# A helical minibinder against a DUF2383 domain

The target was a DUF2383 domain-containing protein from unclassified Planctomycetota, possibly a single domain of the full protein.

Target sequence: MDAARDPAGSPPRDLARAHRSLVVDMKLALLSEIGARAIYNHLGRHAHDAELESMLGRLNQEGAEVVVRLQDLIRGLGGRPRRTSFRRRAMARILARASRVIGLRPVLRVCLNAEETVERWYGEYHLFLMRLGDRERARTCTELAEIKHLHAQALSAWIQNLPSR

Starting binder, 75 residues: QSEREFFRFLNAIFFFFRRKSRDDDDDDDDDDEREVLDRRADEFRRFSKEQYKEEGVTPETLIVLILFLFFFFPP

Predicted structure:
Amino acid sequence: MDAARDPAGSPPRDLARAHRSLVVDMKLALLSEIGARAIYNHLGRHAHDAELESMLGRLNQEGAEVVVRLQDLIRGLGGRPRRTSFRRRAMARILARASRVIGLRPVLRVCLNAEETVERWYGEYHLFLMRLGDRERARTCTELAEIKHLHAQALSAWIQNLPSR
Amino acid sequence: QSEREFFRFLNAIFFFFRRKSRDDDDDDDDDDEREVLDRRADEFRRFSKEQYKEEGVTPETLIVLILFLFFFFPP
């Protein structure tokens, strides 16, 4: 009879491990956010359509806020967030340049997939933080997920109006 | 047939980039980072399978999946 394994009082070692994994996962989401901003910036600077340029500029600017809030989340949970990533920014530049050869639609689909992916990750962070009783940080994750949802909607609308070739 | 070869190719790319990223990354998170990357890599593999079944193998779908991989797991 092992009362020490009461489900309500999960062993501190398992909780600490899950907490460290959350922080590491958030750092991966941060790298995605940094990369997405670099793509939006580069695509926007070479956009031939004023509405496209405006949309990408908005996504980049809102993404800057998302990056700051995510860095604050990581820092508040005891992690050390990166301010930038040269590898992610280099990949973003390559991807944006590739759009001239493979078309804009596939590159925007990559961005759409990334936005939807990170939106789901913020939902997972929300659930974990609620289990810890950290309602404030959980609410921040929900707000970040909503921003990603709106970005995905904007990208999807543009993709629907682009030729598949 | 081509589905099996596609997923073998996808797994090889994931393994290659995971190994390279680990070599270049910072220090103290090794076991936790490996666990997170493995979980997220499995998630992407399942996502790729669903897209393959829904859309089939088209040049655009392949390009999107490869570039999406490079975006999340850059060398």

The binder lay against the target's helices using its own second and third. Helix 2 made a largely polar contact, with salt bridges to target R20, D25, R109 and E124. Helix 3 began beside target R105 and R109, then ran along a more hydrophobic surface and ended in a cluster of phenylalanines near target R88. Nothing here was measured at the bench: every structure and every effect on binding came from a prediction model.

## Side chains along helices 2 and 3

The first candidate put L37N into helix 2, and the predicted result was a large loss of binding. The leucine had rested against target L28, and with asparagine there the binder could not be placed with confidence. Asparagine is polar and a poor helix former, and either property could have contributed.

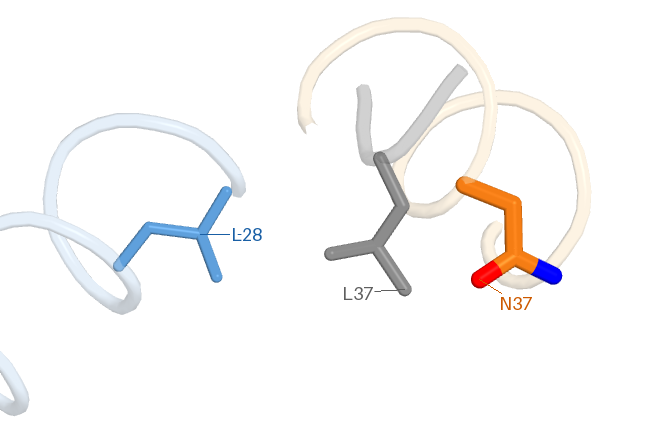
L37N beside target L28, with the old side chain in gray, the new one in orange and the target in blue. Here and below, any dashes link polar atoms that lie close in one sampled model; a bond that most other predictions lack is treated as absent in the text.

Modelled affinity following I63D was far lower. The isoleucine had lain against target I102, and the variant had no reliable binding mode. A carboxylate is costly to strip of water, so it was probably a poor partner for that aliphatic surface.

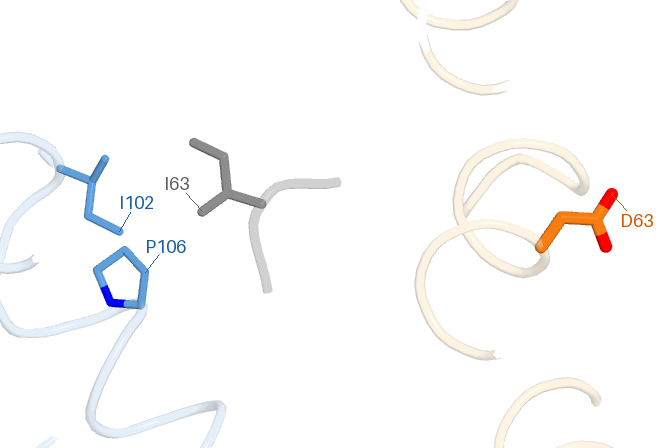
I63D, laid onto the earlier design's pose, with target I102 and P106.

For E60Y, the computed direction was steeply downward. The glutamate had formed salt bridges with target R105 and R109. Tyrosine lay against P106 and R109 and hydrogen-bonded to the latter, but it had no charge to offer either arginine. Binder V64 also lost its hold on target P106 and R109.

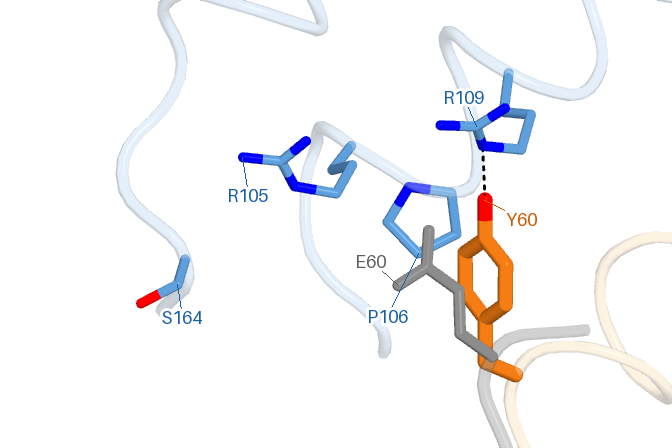
E60Y with target R105, P106, R109 and S164.

With V64W, the model predicted a large loss of binding. Valine had sat against target P106 and R109, whereas tryptophan reached across R109, V110 and N113. Its bulk apparently displaced its neighbours, since binder E55 lost its salt bridge to target R109 and binder F47 came away from target N113.

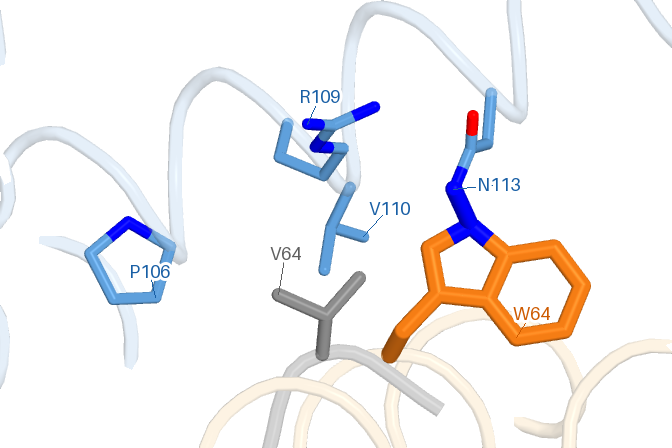
V64W with target P106, R109, V110 and N113.

Predicted affinity after V36I came out much lower. Valine had fitted against target S21, V24 and D25; isoleucine kept the last two but traded S21 for L28. The salt bridge from binder R40 to target E124 disappeared, as did some packing by binder F68 and F71. I would infer that even one extra carbon disturbed the seating of the helices.

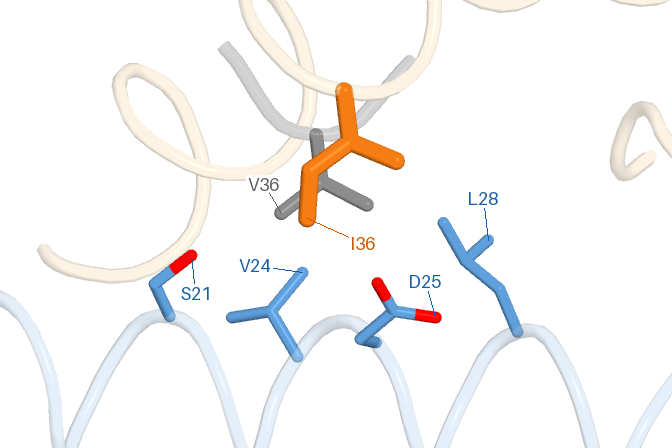
V36I with target S21, V24, D25 and L28.

L67G moved computed binding upward, and this candidate became the working design. Leucine had leaned on target L95, while glycine only grazed L95 and V110. Elsewhere, binder F68 gained packing against target T117, and binder E43 against target W121. Glycine usually destabilizes a helix, but removing the side chain may have let this one settle more favorably.

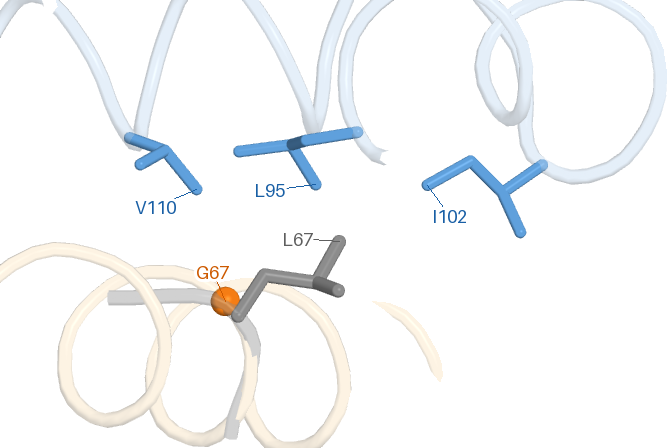
L67G with target L95, I102 and V110.

## The acidic loop and the arginine patch

Given D28G, the binder was expected to bind about as before, so the substitution was not kept. Neither aspartate nor glycine at this position in the acidic loop made lasting contact with the target.

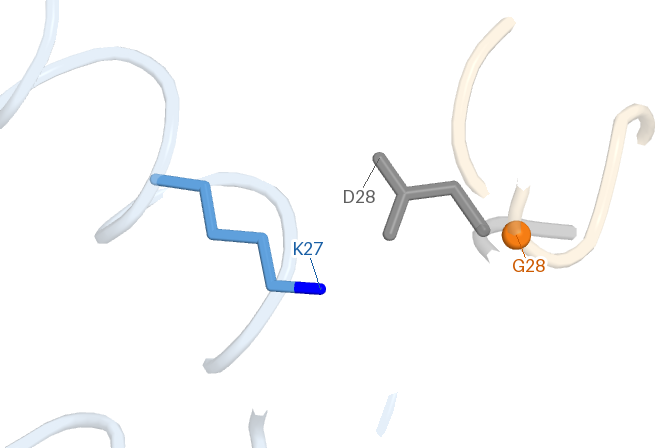
D28G with target K27.

Modelled affinity following E60D was lower. Aspartate kept the charge but is a methylene shorter, and it only brushed target R105, P106 and R109, forming neither salt bridge. Charge evidently needed enough reach to be useful here.

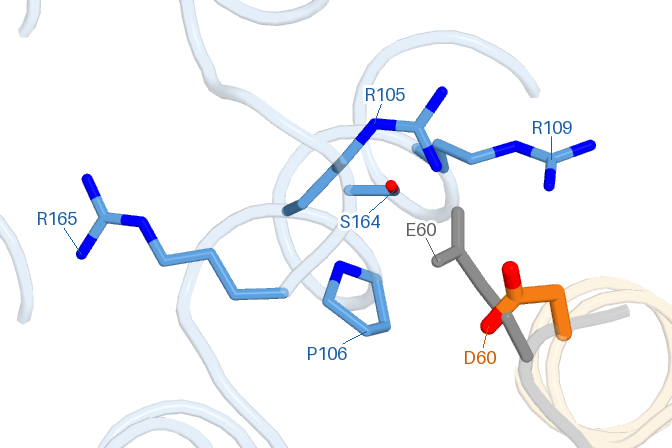
E60D with target R105, P106, R109, S164 and R165.

For Q51W, predicted binding went in neither direction, and the working design stayed as it was. The helix 2 glutamine had hardly met target R109 and N113, whereas tryptophan lay against R109. Binder V64 gained target V110 while binder E43 lost its packing on target W121, so the gains and losses may have cancelled.

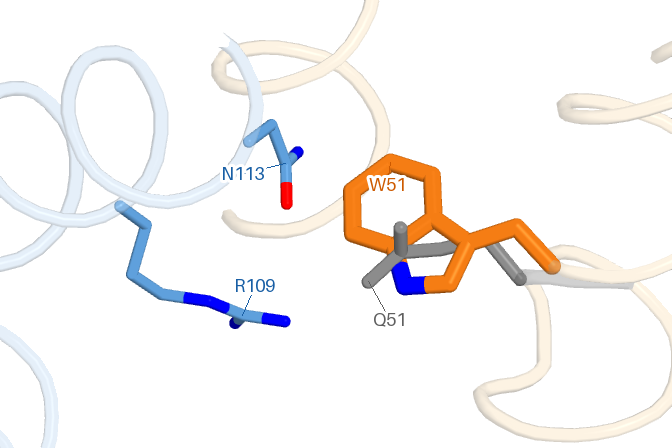
Q51W with target R109 and N113.

## The two ends of helix 3

When the binder took on F71A, the computed result was a loss of binding. The phenyl ring had filled a site lined by target S32, G35, A36, I39 and A114. Alanine made a backbone hydrogen bond to target R88 but none of that packing, presumably leaving the hollow empty.

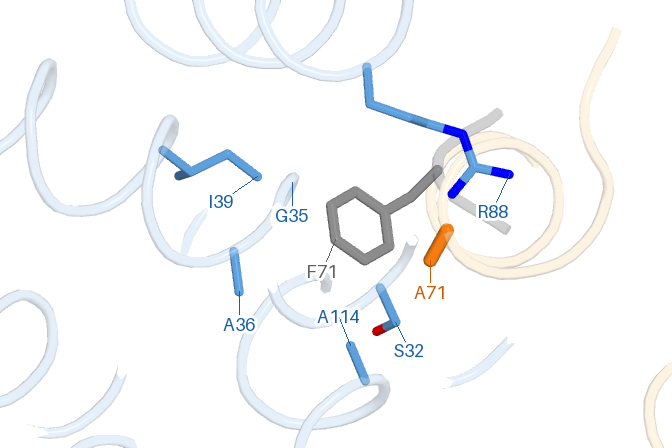
F71A with target S32, G35, A36, I39, R88 and A114.

Predicted affinity following E60P fell sharply. Proline touched only target P106, giving up the salt bridges to R105 and R109. It can be tolerated near the start of a helix, so the missing charge seems the likeliest cause, perhaps compounded by the rigid ring.

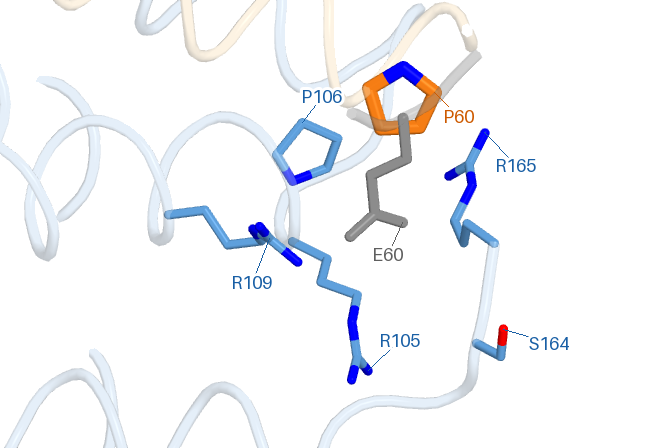
E60P with target R105, P106, R109, S164 and R165.

E60S sent modelled binding downward. Serine hydrogen-bonded to target R109, but a short, neutral side chain could not reproduce the salt bridges. Every replacement tried at this position had lost those bridges, which suggested that glutamate's length and charge worked together.

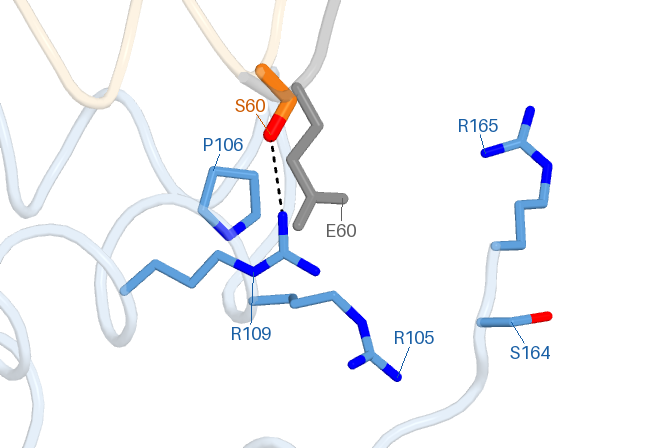
E60S with target R105, P106, R109, S164 and R165.

## The acidic loop and helix 1

With D29G, the prediction was essentially no change in binding, and the aspartate stayed. This loop position had no persistent contact with the target before or after. Neighbouring binder D28 came to rest on target V24, without evident benefit.

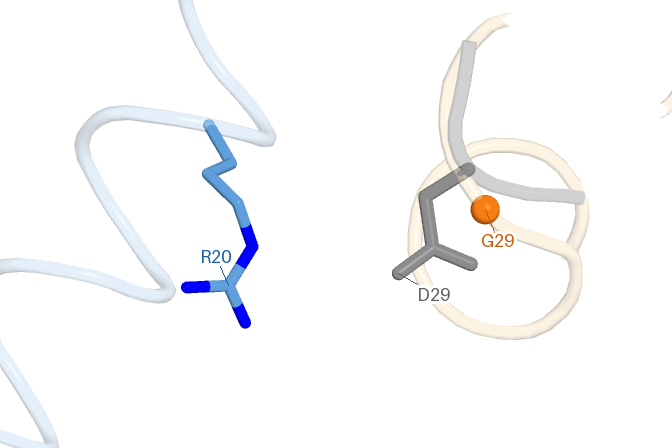
D29G with target R20.

Computed affinity after R19E was about the same, and this too was set aside. Neither side chain at this helix 1 position engaged the target steadily, which probably explains why a charge reversal mattered so little.

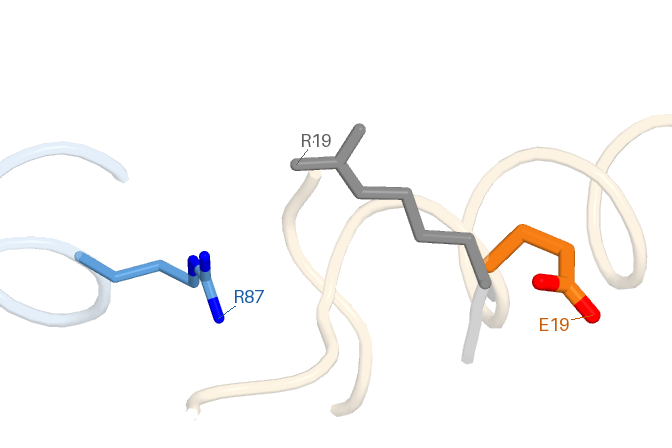
R19E with target R87.

## The C-terminal cluster and the surface around target L28

For P74M, the predicted direction was upward, and it joined L67G in the working design. Proline, just beyond helix 3, had touched only target R88. Methionine spread across R87, R88 and M91, and its backbone hydrogen-bonded to R88. A long, flexible side chain plausibly suited both the target methionine and the aliphatic stems of the arginines, and replacing proline also relaxed the backbone.

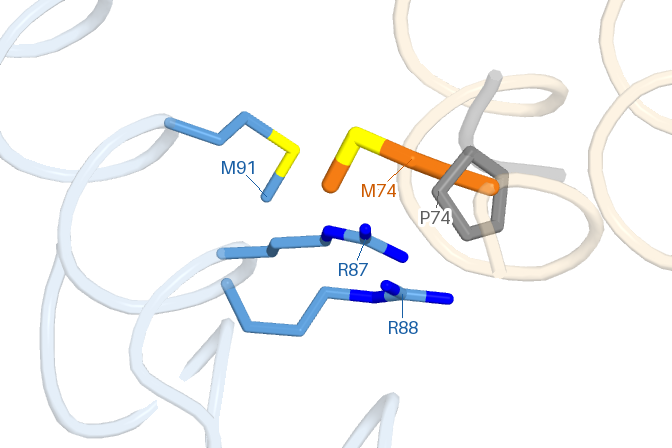
P74M with target R87, R88 and M91.

Adding F73Y produced a large loss of modelled binding. Both rings made only glancing contact with target R88. Binder F71 lost its packing on target M91, and binder P75 its backbone hydrogen bond to target R87. The end of the chain may have shifted, but the contacts did not explain why one hydroxyl cost so much.

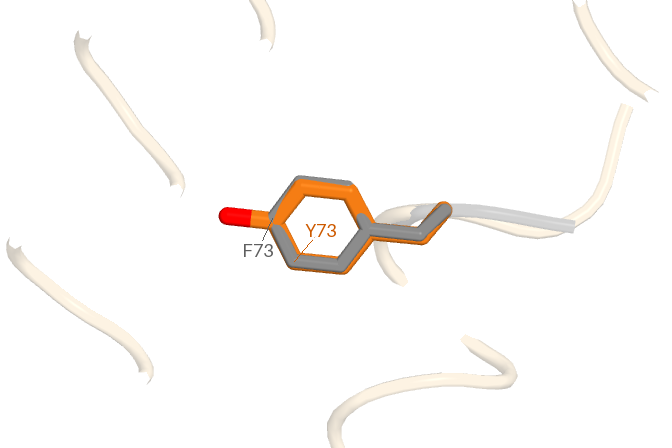
Close-up of F73Y, with no target residue near enough to be drawn.

Predicted affinity following L37N, now made in the design carrying L67G/P74M, was far lower. This time the binder could be placed, and the asparagine made no stable contact where leucine had met target L28. Binder F71 also left target M91. The agreement between the two backgrounds suggested a need for a hydrophobic, helix-friendly residue here.

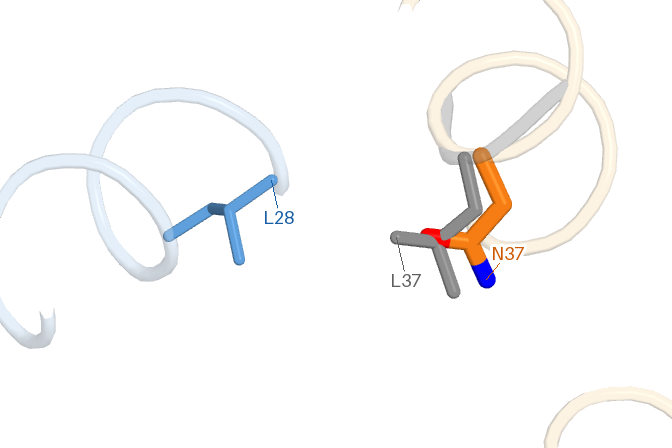
L37N in the later background, with target L28.

F72M shifted computed binding upward and was carried forward. Methionine kept the ring's contacts with target S32, A114, T117 and W121, gave up V118, and made a backbone hydrogen bond to R88. Binder V64 regained target P106, and binder F68 regained target N113 and A114, so the more pliable side chain may have seated helix 3 better. That apparently outweighed some losses on helix 2, including binder E43's salt bridge to target R120 and binder L37's contact with target L28. The latter hinted that leucine's value was not solely in that contact.

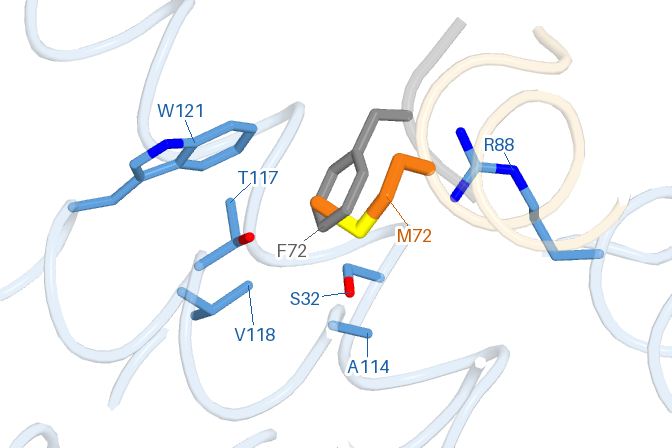
F72M with target S32, R88, A114, T117, V118 and W121.

## The assembled interface

The best design was L67G/F72M/P74M. Its predicted binding was far better than that of the starting design, and its interface was modelled with confidence.

Final sequence: QSEREFFRFLNAIFFFFRRKSRDDDDDDDDDDEREVLDRRADEFRRFSKEQYKEEGVTPETLIVLIGFLFFMFMP

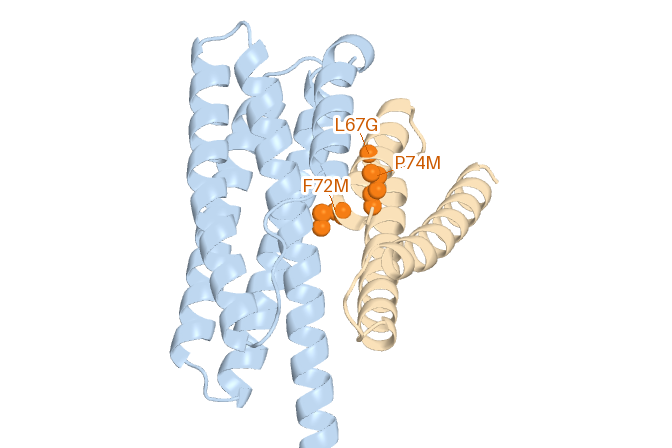
The whole final complex, with the target in pale blue, the binder in pale orange and the side chains that differ from the start as orange spheres.

Against this target, the predictions favored a closely fitted hydrophobic helix 3 flanked by charge pairs. At its C-terminal end, they preferred a phenyl ring at binder position 71 for the hollow around target G35, A36 and I39. They also preferred methionine at binder 72, against target T117 and W121, and at binder 74, against target R87 and M91. Further back along the binder helix, glycine did better than leucine at 67, valine suited 64 and isoleucine suited 63. Binder 60 needed glutamate, long and charged enough to pair with target R105 and R109.

On helix 2, the predictions favored keeping binder V36 and L37. Binder D32, R39, R40 and E55 formed salt bridges in both the starting and final models, although none was tested by substitution. Changes at binder 19, 28, 29 and 51 made little computed difference. The things to avoid were extra bulk at binder 36 or 64, polar replacements at 37 or 63, a hydroxyl on the ring at 73, loss of the ring at 71, and a shorter or uncharged side chain at 60.